# Varying a nanobody against an actinomycete DUF3107 domain-containing protein

The nanobody covered a helix and a neighboring strand on its target, a DUF3107 domain-containing protein from Actinomycetes. The helix offered a largely hydrophobic face, while the strand offered backbone hydrogen bonds and led into an acidic loop.

Target sequence: MEIRIGIQHSPREIVIESEEKADALLERLSGAIADGTPVSLVDDKGRTVLIPGEKVAYAEVSTEEPRRVGFLG

Starting nanobody sequence: EVQLVESGGGLVQPGGSLTLSCAASGFTSPILFMAWYRQAPGKKRELVAGVVLDIIIVYMDSVKGRFTISRDNAKNSVYLQMNSLRAEDTAVYYCAAGYTIDEEDLYWGQGTLVTVSS

Structure prediction before any mutation:
Amino acid sequence: MEIRIGIQHSPREIVIESEEKADALLERLSGAIADGTPVSLVDDKGRTVLIPGEKVAYAEVSTEEPRRVGFLG
Amino acid sequence: EVQLVESGGGLVQPGGSLTLSCAASGFTSPILFMAWYRQAPGKKRELVAGVVLDIIIVYMDSVKGRFTISRDNAKNSVYLQMNSLRAEDTAVYYCAAGYTIDEEDLYWGQGTLVTVSS
């Protein structure tokens, strides 16, 4: 599962790769944003990132899906 | 009473586009979560795209880059712009909304059929 997080006043996204179930992640992230509290996530290199919920401008979450059968050119 | 009214489903050729619309009424508090789910025959219902707190946008991987969810708070409406449609996108699409993200606590529309076929 990939999460891209935009931080207020920052042009760069934080990219997180998580093995959490999507519902658990969405509850943690939405709670932190609503309360203005920090959320701890693990990035794609295994580093722990602490993100202030009050500084989140947007987040885009991509969830796992069934595999497709086919070929891409 | 809470009502979710979907529109925009239909038959479309592969590579085509459709826009799904859902208007919500009857909610007594701000809606936390609005989303589109889909269910193909013989499969479990799955989240396609959703918006939480107007800040968090969720897409399933297979639709990312092809589908765009948006929300109009003034109309309590959510939209799904579906581009580059594929046969695998064929399903009944359900609008869902609630005060939580828990699927069991959501209000649901009746569903709108999207068929992608030559």
């Amino acid at each position: 599962m990939e999460i891209r997080i935009g931080i207020q006043h920052s042009p760069r996204e934080i990219v997180i790769e998580s093995e959490e179930k999507a519902d658990a992640l969405l509850e943690r992230l939405s709670g932190a944003i609503a309360d203005g509290t920090p959320v701890s996530l693990v990035d794609d290199k295994g580093r722990t990132v602490l993100i202030p919920g009050e500084k989140v401008a947007y987040a885009e979450v991509s969830t796992e899906e069934p595999r497709r059968v086919g070929f891409l050119g | 009473e809470v009502q979710l009214v979907e529109s925009g489903g239909g038959l479309v050729q592969p590579g085509g586009s459709l826009t799904l619309s859902c208007a919500a009424s009857g909610f007594t508090s701000p809606i936390l979560f609005m989303a589109w789910y889909r269910q193909a025959p013989g499969k479990k219902r799955e989240l396609v795209a959703g918006v939480v707190l107007d800040i968090i946008i969720v897409y399933m991987d297979s639709v990312k880059g092809r589908f765009t969810i948006s929300r109009d708070n003034a109309k309590n409406s959510v939209y799904l712009q579906m581009n580059s449609l594929r046969a695998e996108d064929t399903a009944v699409y359900y609008c869902a909304a609630g005060y939580t993200i828990d699927e069991e606590d959501l209000y649901w529309g009746q569903g709108t059929l999207v068929t992608v076929s030559s």

All structures here were computed, so read every effect on binding as a prediction rather than a measurement. Residues are numbered sequentially along each chain, not by an antibody scheme.

At the start, the binder's CDR2 and the framework after it paired, backbone to backbone, with target Ala59, Val61 and Thr63. Binder Leu53, Ile55, Ile56, Val58 and Ile101 lay against the helix, between target Leu26 and Ala34. Each variant carried mutations in the binder and was compared with the parent sequence, meaning the best design up to that point.

## 1. Ile55Ala and Ile56Asp

Ile55Ala with Ile56Asp gave a worse predicted binder. In the parent's CDR2, Ile55 rested on target Ile33 and Tyr58, and Ile56 on target Leu29, Ser30, Ile33 and Ala59. The variant could not be placed reliably. Trimming one side chain and charging the other probably weakened this hydrophobic cluster, though the two effects could not be separated.

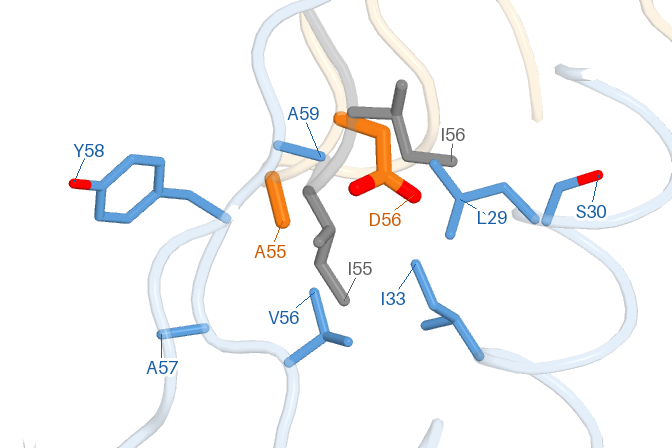
Ile55Ala and Ile56Asp overlaid on the parent pose near target Leu29, Ile33 and Tyr58, with old side chains gray, new ones orange and target residues blue. Throughout, dashed lines are the polar contacts of just the one model drawn; the description keeps to bonds found in a majority of the models.

## 2. Val52Tyr

The predicted effect of Val52Tyr on binding was unfavorable. This CDR2 valine only grazed target Ser30, and with tyrosine the model found no convincing pose. The space beside the helix may have been too small for an aromatic ring.

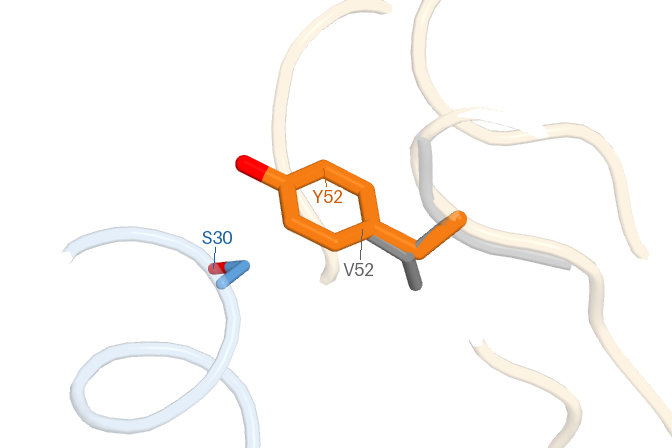
Val52Tyr overlaid on the parent pose beside target Ser30.

## 3. Ile55Leu

With Ile55Leu, binding was expected to be poorer. Besides contacting target Ile33 and Tyr58, Ile55 made a backbone hydrogen bond to target Ala59, whereas leucine's placement was uncertain. The two residues match in size, but isoleucine branches closer to the backbone and favors extended strands, so shape may have mattered as well as hydrophobicity.

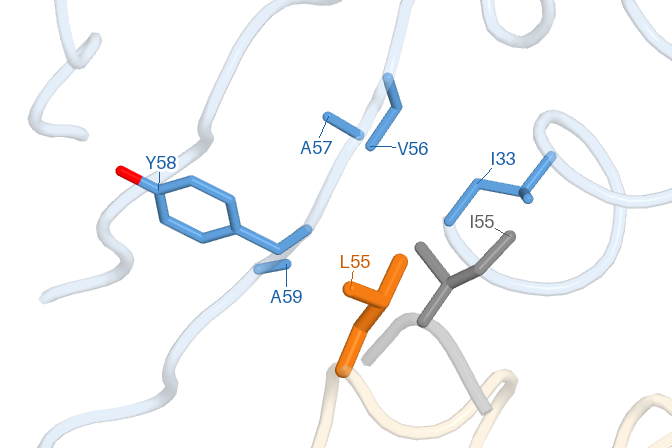
Ile55Leu with target Ile33, Tyr58 and Ala59.

## 4. Ile56Leu and Asp102Asn

Ile56Leu with Asp102Asn made a weaker binder in the model. The first mutation reshaped a side chain seated on target Leu29 and Ile33, and the second removed a CDR3 negative charge near target Glu27. No dependable pose emerged. A poorer fit at position 56 could have outweighed any relief of repulsion, but neither mutation was tested alone.

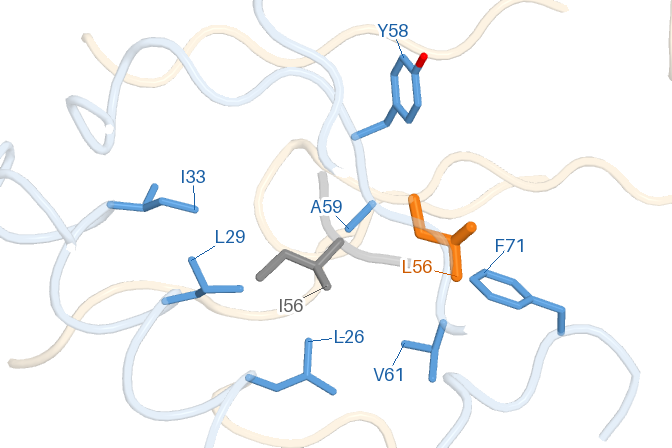
Ile56Leu among target Leu26, Leu29, Ile33 and Ala59.

## 5. Tyr59Lys

The computed effect of Tyr59Lys on binding was roughly neutral. Tyrosine at this CDR2 position leaned on target Glu60, and lysine formed a salt bridge with it instead. The backbone hydrogen bonds to target Val61 and Thr63 survived. One side-chain interaction apparently substituted for the other, and the parent sequence stayed as it was.

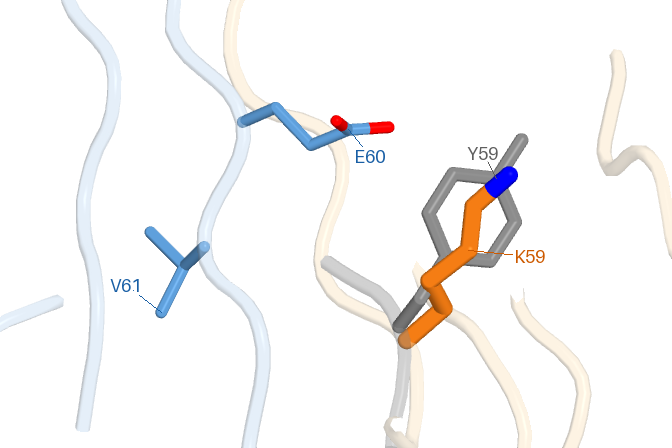
Tyr59Lys beside target Glu60 and Val61.

## 6. Val58Tyr

Once Val58Tyr was made, binding was predicted to be poorer. The CDR2 valine touched both Leu26 on the target's helix and Val61 on its strand. The variant had no trustworthy pose, but a plausible reading is that tyrosine was too bulky for this junction.

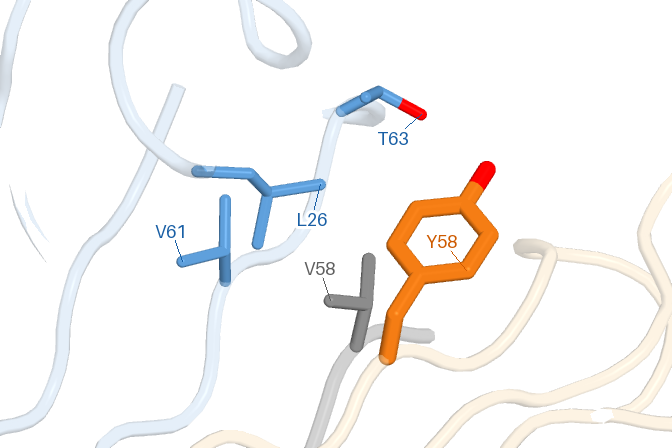
Val58Tyr with target Leu26, Val61 and Thr63.

## 7. Ile56Phe

Ile56Phe produced a worse predicted binder. Isoleucine fitted against Leu29, Ser30 and Ile33 of the target's helix and Ala59 of its strand, while phenylalanine left the binding geometry unresolved. Since both are hydrophobic, the size or flatness of the ring was the likelier problem.

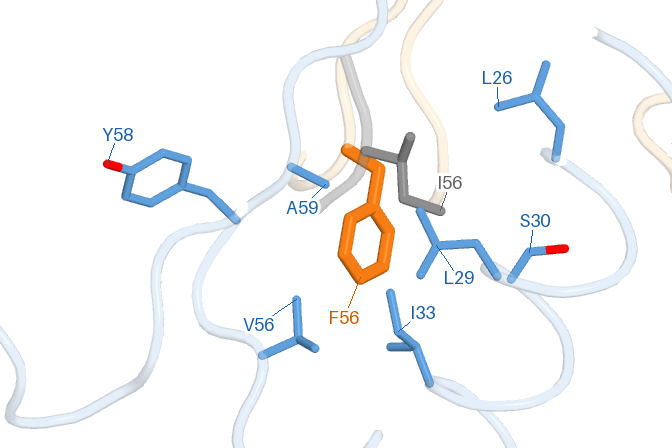
Ile56Phe overlaid on the parent pose near target Leu29, Ser30, Ile33 and Ala59.

## 8. Leu32Lys

Leu32Lys had a favorable effect on predicted binding. The CDR1 leucine had no consistent contact with the target, and lysine just brushed target Ser30. So light a contact does not explain the gain, although a positive charge may have suited the area around target Glu27. This variant became the parent sequence.

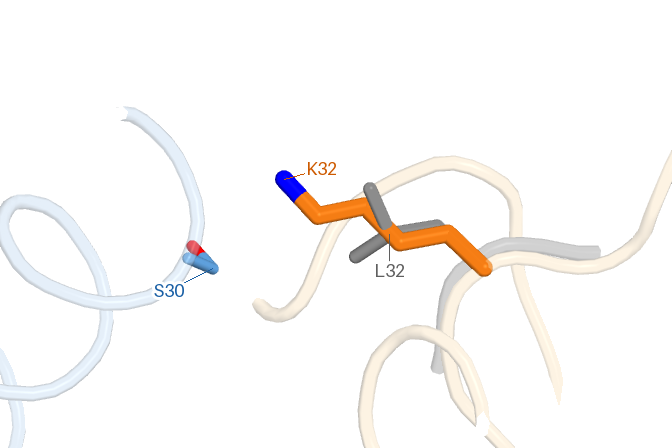
Leu32Lys beside target Ser30.

## 9. Ile55Glu

With Ile55Glu, binding was expected to be far poorer. Isoleucine had covered target Ile33 and Tyr58, and the variant could not be positioned with any certainty. A carboxylate is costly to remove from water, and those uncharged neighbors probably offered little in return.

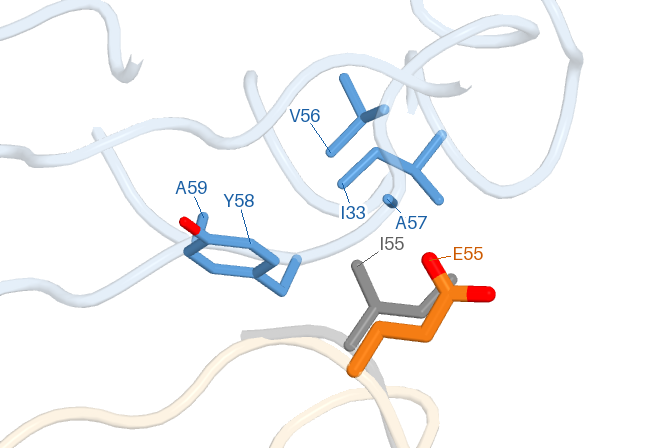
Ile55Glu overlaid on the parent pose near target Ile33, Tyr58 and Ala59.

## 10. Lys32Leu and Ile57Leu

Lys32Leu with Ile57Leu yielded a worse binder in the model. Restoring leucine at position 32 removed the light touch on target Ser30. In CDR2, Leu57 kept the backbone hydrogen bonds that isoleucine had made to target Ala59 and Val61. Losing the lysine was the likelier cause, since variant 8 had isolated its benefit.

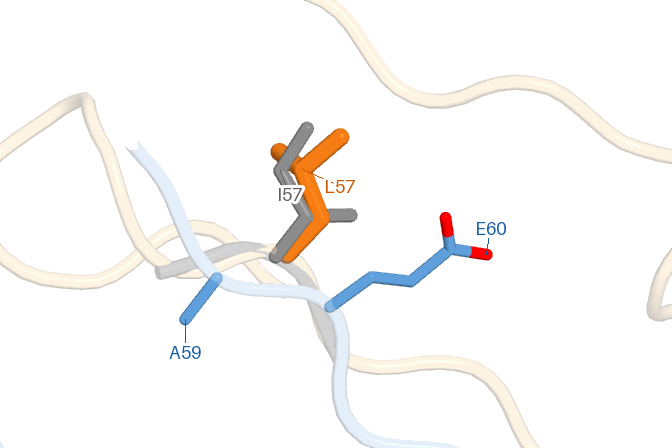
Ile57Leu beside target Ala59 and Glu60.

## 11. Ile56Tyr

The predicted effect of Ile56Tyr was strongly unfavorable. No credible arrangement replaced isoleucine's contacts with target Leu29, Ser30, Ile33 and Ala59. Tyrosine presumably shared phenylalanine's difficulty in fitting, and it also brought a hydroxyl group into a mostly nonpolar site.

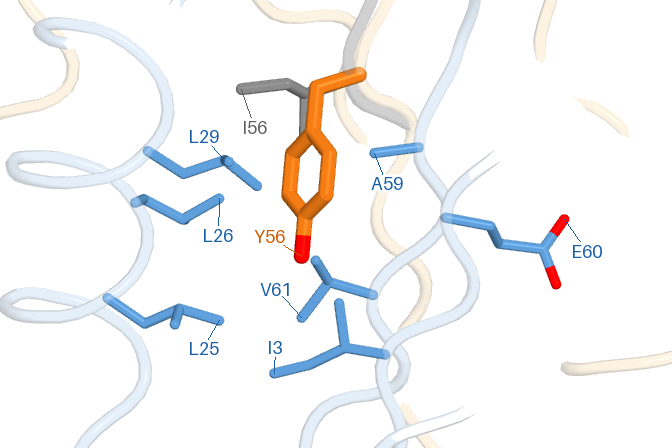
Ile56Tyr overlaid on the parent pose near target Leu26, Leu29, Ala59 and Val61.

## 12. Val58Tyr

When Val58Tyr was made in the parent carrying Lys32, predicted binding was again poorer. Valine rested on target Leu26, whereas tyrosine lay against target Val61 and Thr63. Binder Lys32 also gained a salt bridge to target Glu27. These new contacts apparently did not make up for accommodating the ring and losing valine's hold on the helix.

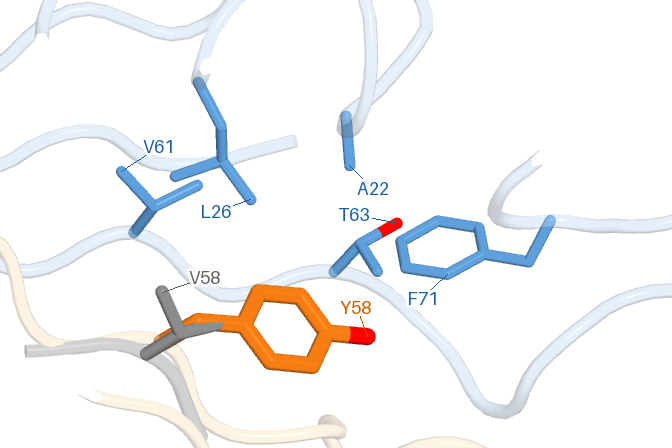
Val58Tyr among target Ala22, Leu26, Val61 and Thr63.

## 13. Lys32Ala

Lys32Ala gave a weaker predicted binder. Alanine lacked lysine's glancing contact with target Ser30. Farther away, binder Asp61 stopped packing against target Thr63, as did binder Lys64 against target Ser62. With both alanine and leucine behind lysine, the benefit seemed to come from lysine's charge or reach rather than from simply removing leucine.

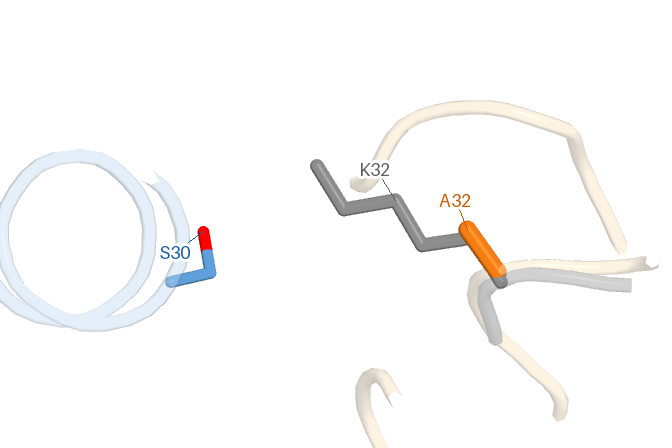
Lys32Ala beside target Ser30.

## 14. Ile56Ser

The computed effect of Ile56Ser on binding was sharply unfavorable, and the variant had no well-defined pose. Small, polar serine probably left the space by target Leu29, Ile33 and Ala59 underfilled. Together with the aromatic variants, this suggested a site sensitive to side chains both too large and too small.

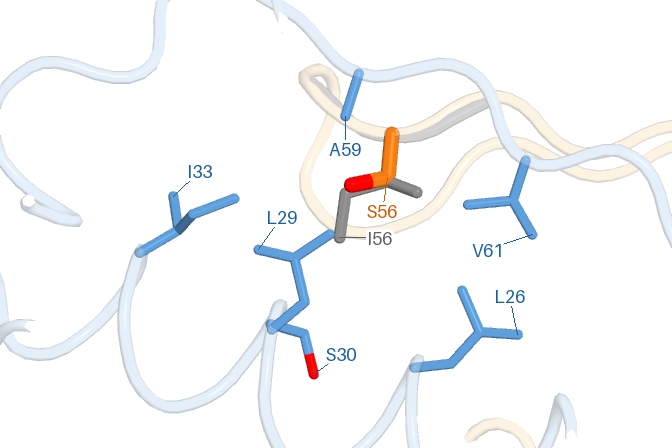
Ile56Ser overlaid on the parent pose near target Leu29, Ser30, Ile33 and Ala59.

## 15. Ser29Leu and Ile57Leu

With Ser29Leu and Ile57Leu, binding was expected to be comparable. Binder position 29, in CDR1, made no lasting target contact as either residue. Leu57 preserved the backbone bonds to target Ala59 and Val61 and added a contact with target Glu60. A position that works mainly through its backbone can plausibly tolerate such a swap. Neither mutation was carried forward.

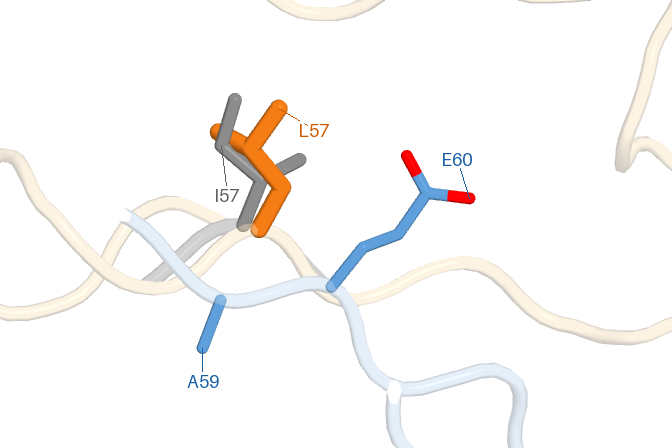
Ile57Leu with target Ala59 and Glu60.

## 16. Asp102Arg

Asp102Arg made a better predicted binder. Aspartate had held a negative charge in CDR3 close to target Glu27. Arginine touched that glutamate only lightly, so the gain more likely reflected relieved repulsion and general attraction than a fixed salt bridge. Although binder Lys64 lost its packing against target Ser62, this variant became the parent sequence, carrying Lys32 and Arg102.

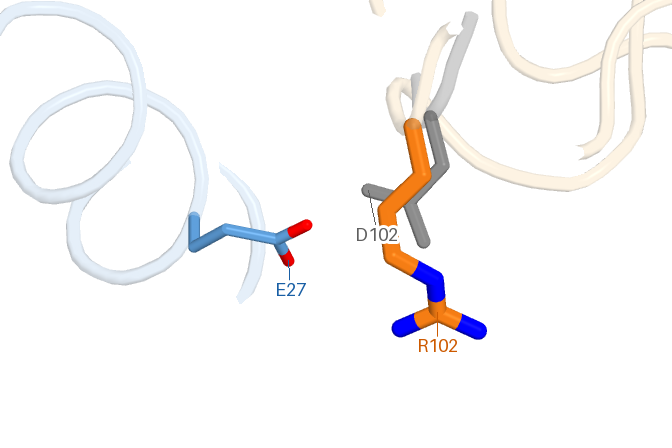
Asp102Arg beside target Glu27.

## 17. Lys32Ala

In the new parent, the predicted effect of Lys32Ala was strongly unfavorable. Lysine had skimmed target Glu27 and Ser30, while alanine kept neither contact, and a hydrogen bond between binder Tyr59 and target Thr63 also disappeared. Arg102 evidently could not stand in for the lysine, though these modest contact changes do not fully explain so large a drop.

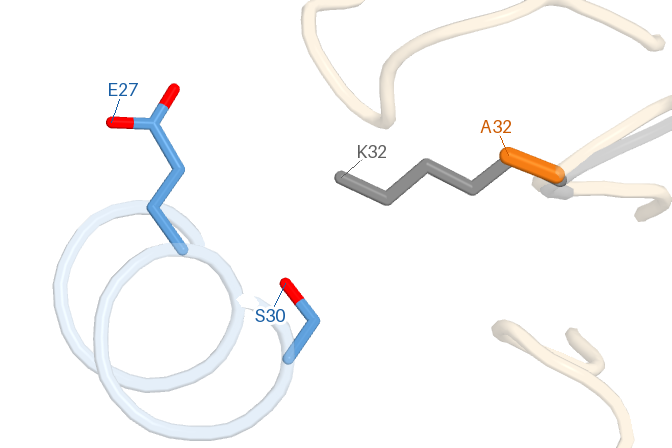
Lys32Ala with target Glu27 and Ser30.

## 18. Val52Ile and Tyr59Ile

When Val52Ile and Tyr59Ile were made together, binding was predicted to be better. Where Val52 had only grazed target Ser30, Ile52 packed against target Leu26. Ile59 retained the contact with target Glu60 and the backbone pairing with Val61 and Thr63, and it added packing against target Ser62 while giving up an extra hydrogen bond to Thr63. Elsewhere, binder Leu53 gained contact with target Ala34, and binder Val58 lost contact with target Val61.

One extra carbon at position 52 may have filled space that could not take a ring, and isoleucine may have suited the strand at position 59. Neither mutation could be credited alone, and both entered the parent sequence.

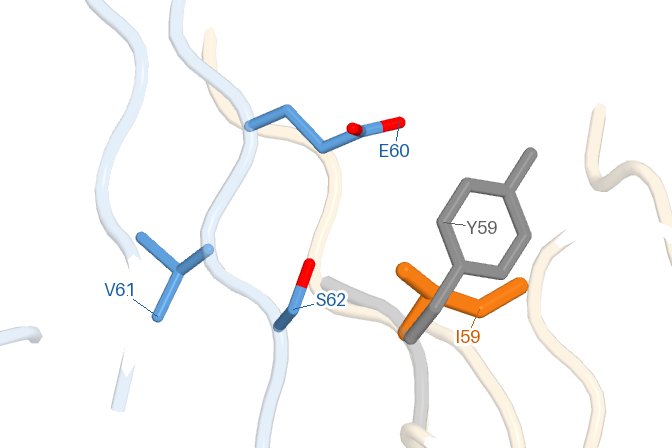
Tyr59Ile alongside target Glu60, Val61 and Ser62.

## 19. Ile101Ala

Ile101Ala gave a far worse predicted binder. This CDR3 isoleucine had lain across target Leu26 and Glu27. With alanine, the nanobody shifted and position 101 met target Val69 instead. Binder Leu53 left target Ala34, and binder Met60 moved from target Glu65 to Pro66. New contacts with target Glu60 and Thr63 did not compensate, suggesting that the larger side chain had braced the nanobody against the helix.

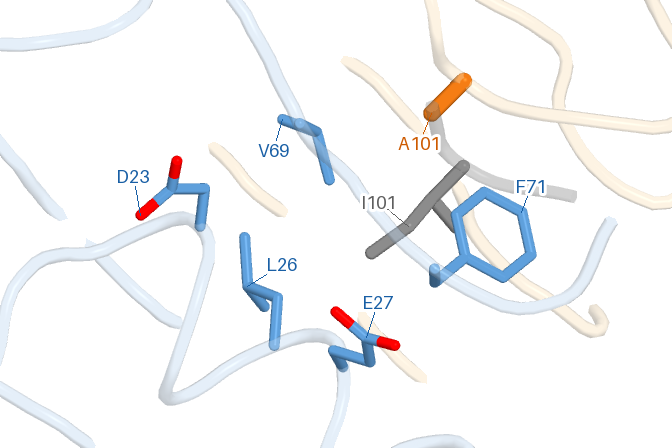
Ile101Ala with target Asp23, Leu26, Glu27 and Val69.

## The resulting design

Variant 18 ranked highest overall, with far better predicted binding than the start and a confidently modeled interface. It carried Leu32Lys, Val52Ile, Tyr59Ile and Asp102Arg.

Final nanobody sequence: EVQLVESGGGLVQPGGSLTLSCAASGFTSPIKFMAWYRQAPGKKRELVAGVILDIIIVIMDSVKGRFTISRDNAKNSVYLQMNSLRAEDTAVYYCAAGYTIREEDLYWGQGTLVTVSS

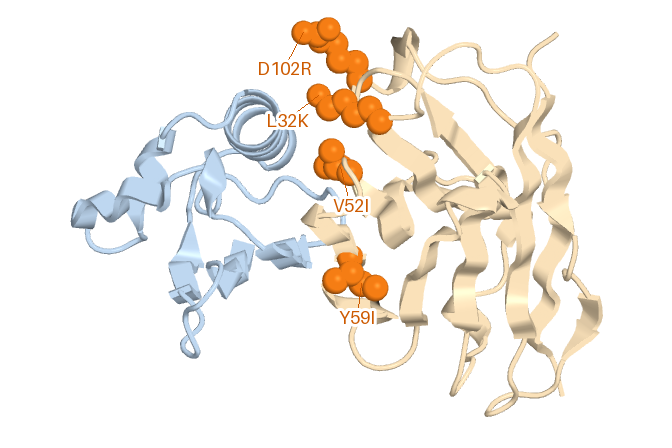
The whole final complex, with the target pale blue, the binder pale orange and the side chains that differ from the start shown as orange spheres.

## What this target wants from a binder

The predictions favored a CDR2 that paired its backbone with target Ala59, Val61 and Thr63 while presenting branched aliphatic side chains to the helix. Isoleucine fared best at binder positions 55 and 56, around target Ile33. Binder Ile52, Val58 and Ile101 converged on target Leu26, although Ile52 was tested only together with Ile59. Binder positions 57 and 59 seemed more permissive, with their backbone pairing surviving the substitutions tried.

Around this core, the models preferred positive charge near target Glu27, supplied by binder Lys32 and Arg102. Framework Lys64 formed salt bridges with target Glu2 and Glu60, but was never varied.

The predictions argued against aromatic rings at binder positions 52, 56 and 58, polar or acidic residues at 55 and 56, a negative charge at 102, and alanine at 32 or 101. At position 55, they disfavored even the small change from isoleucine to leucine.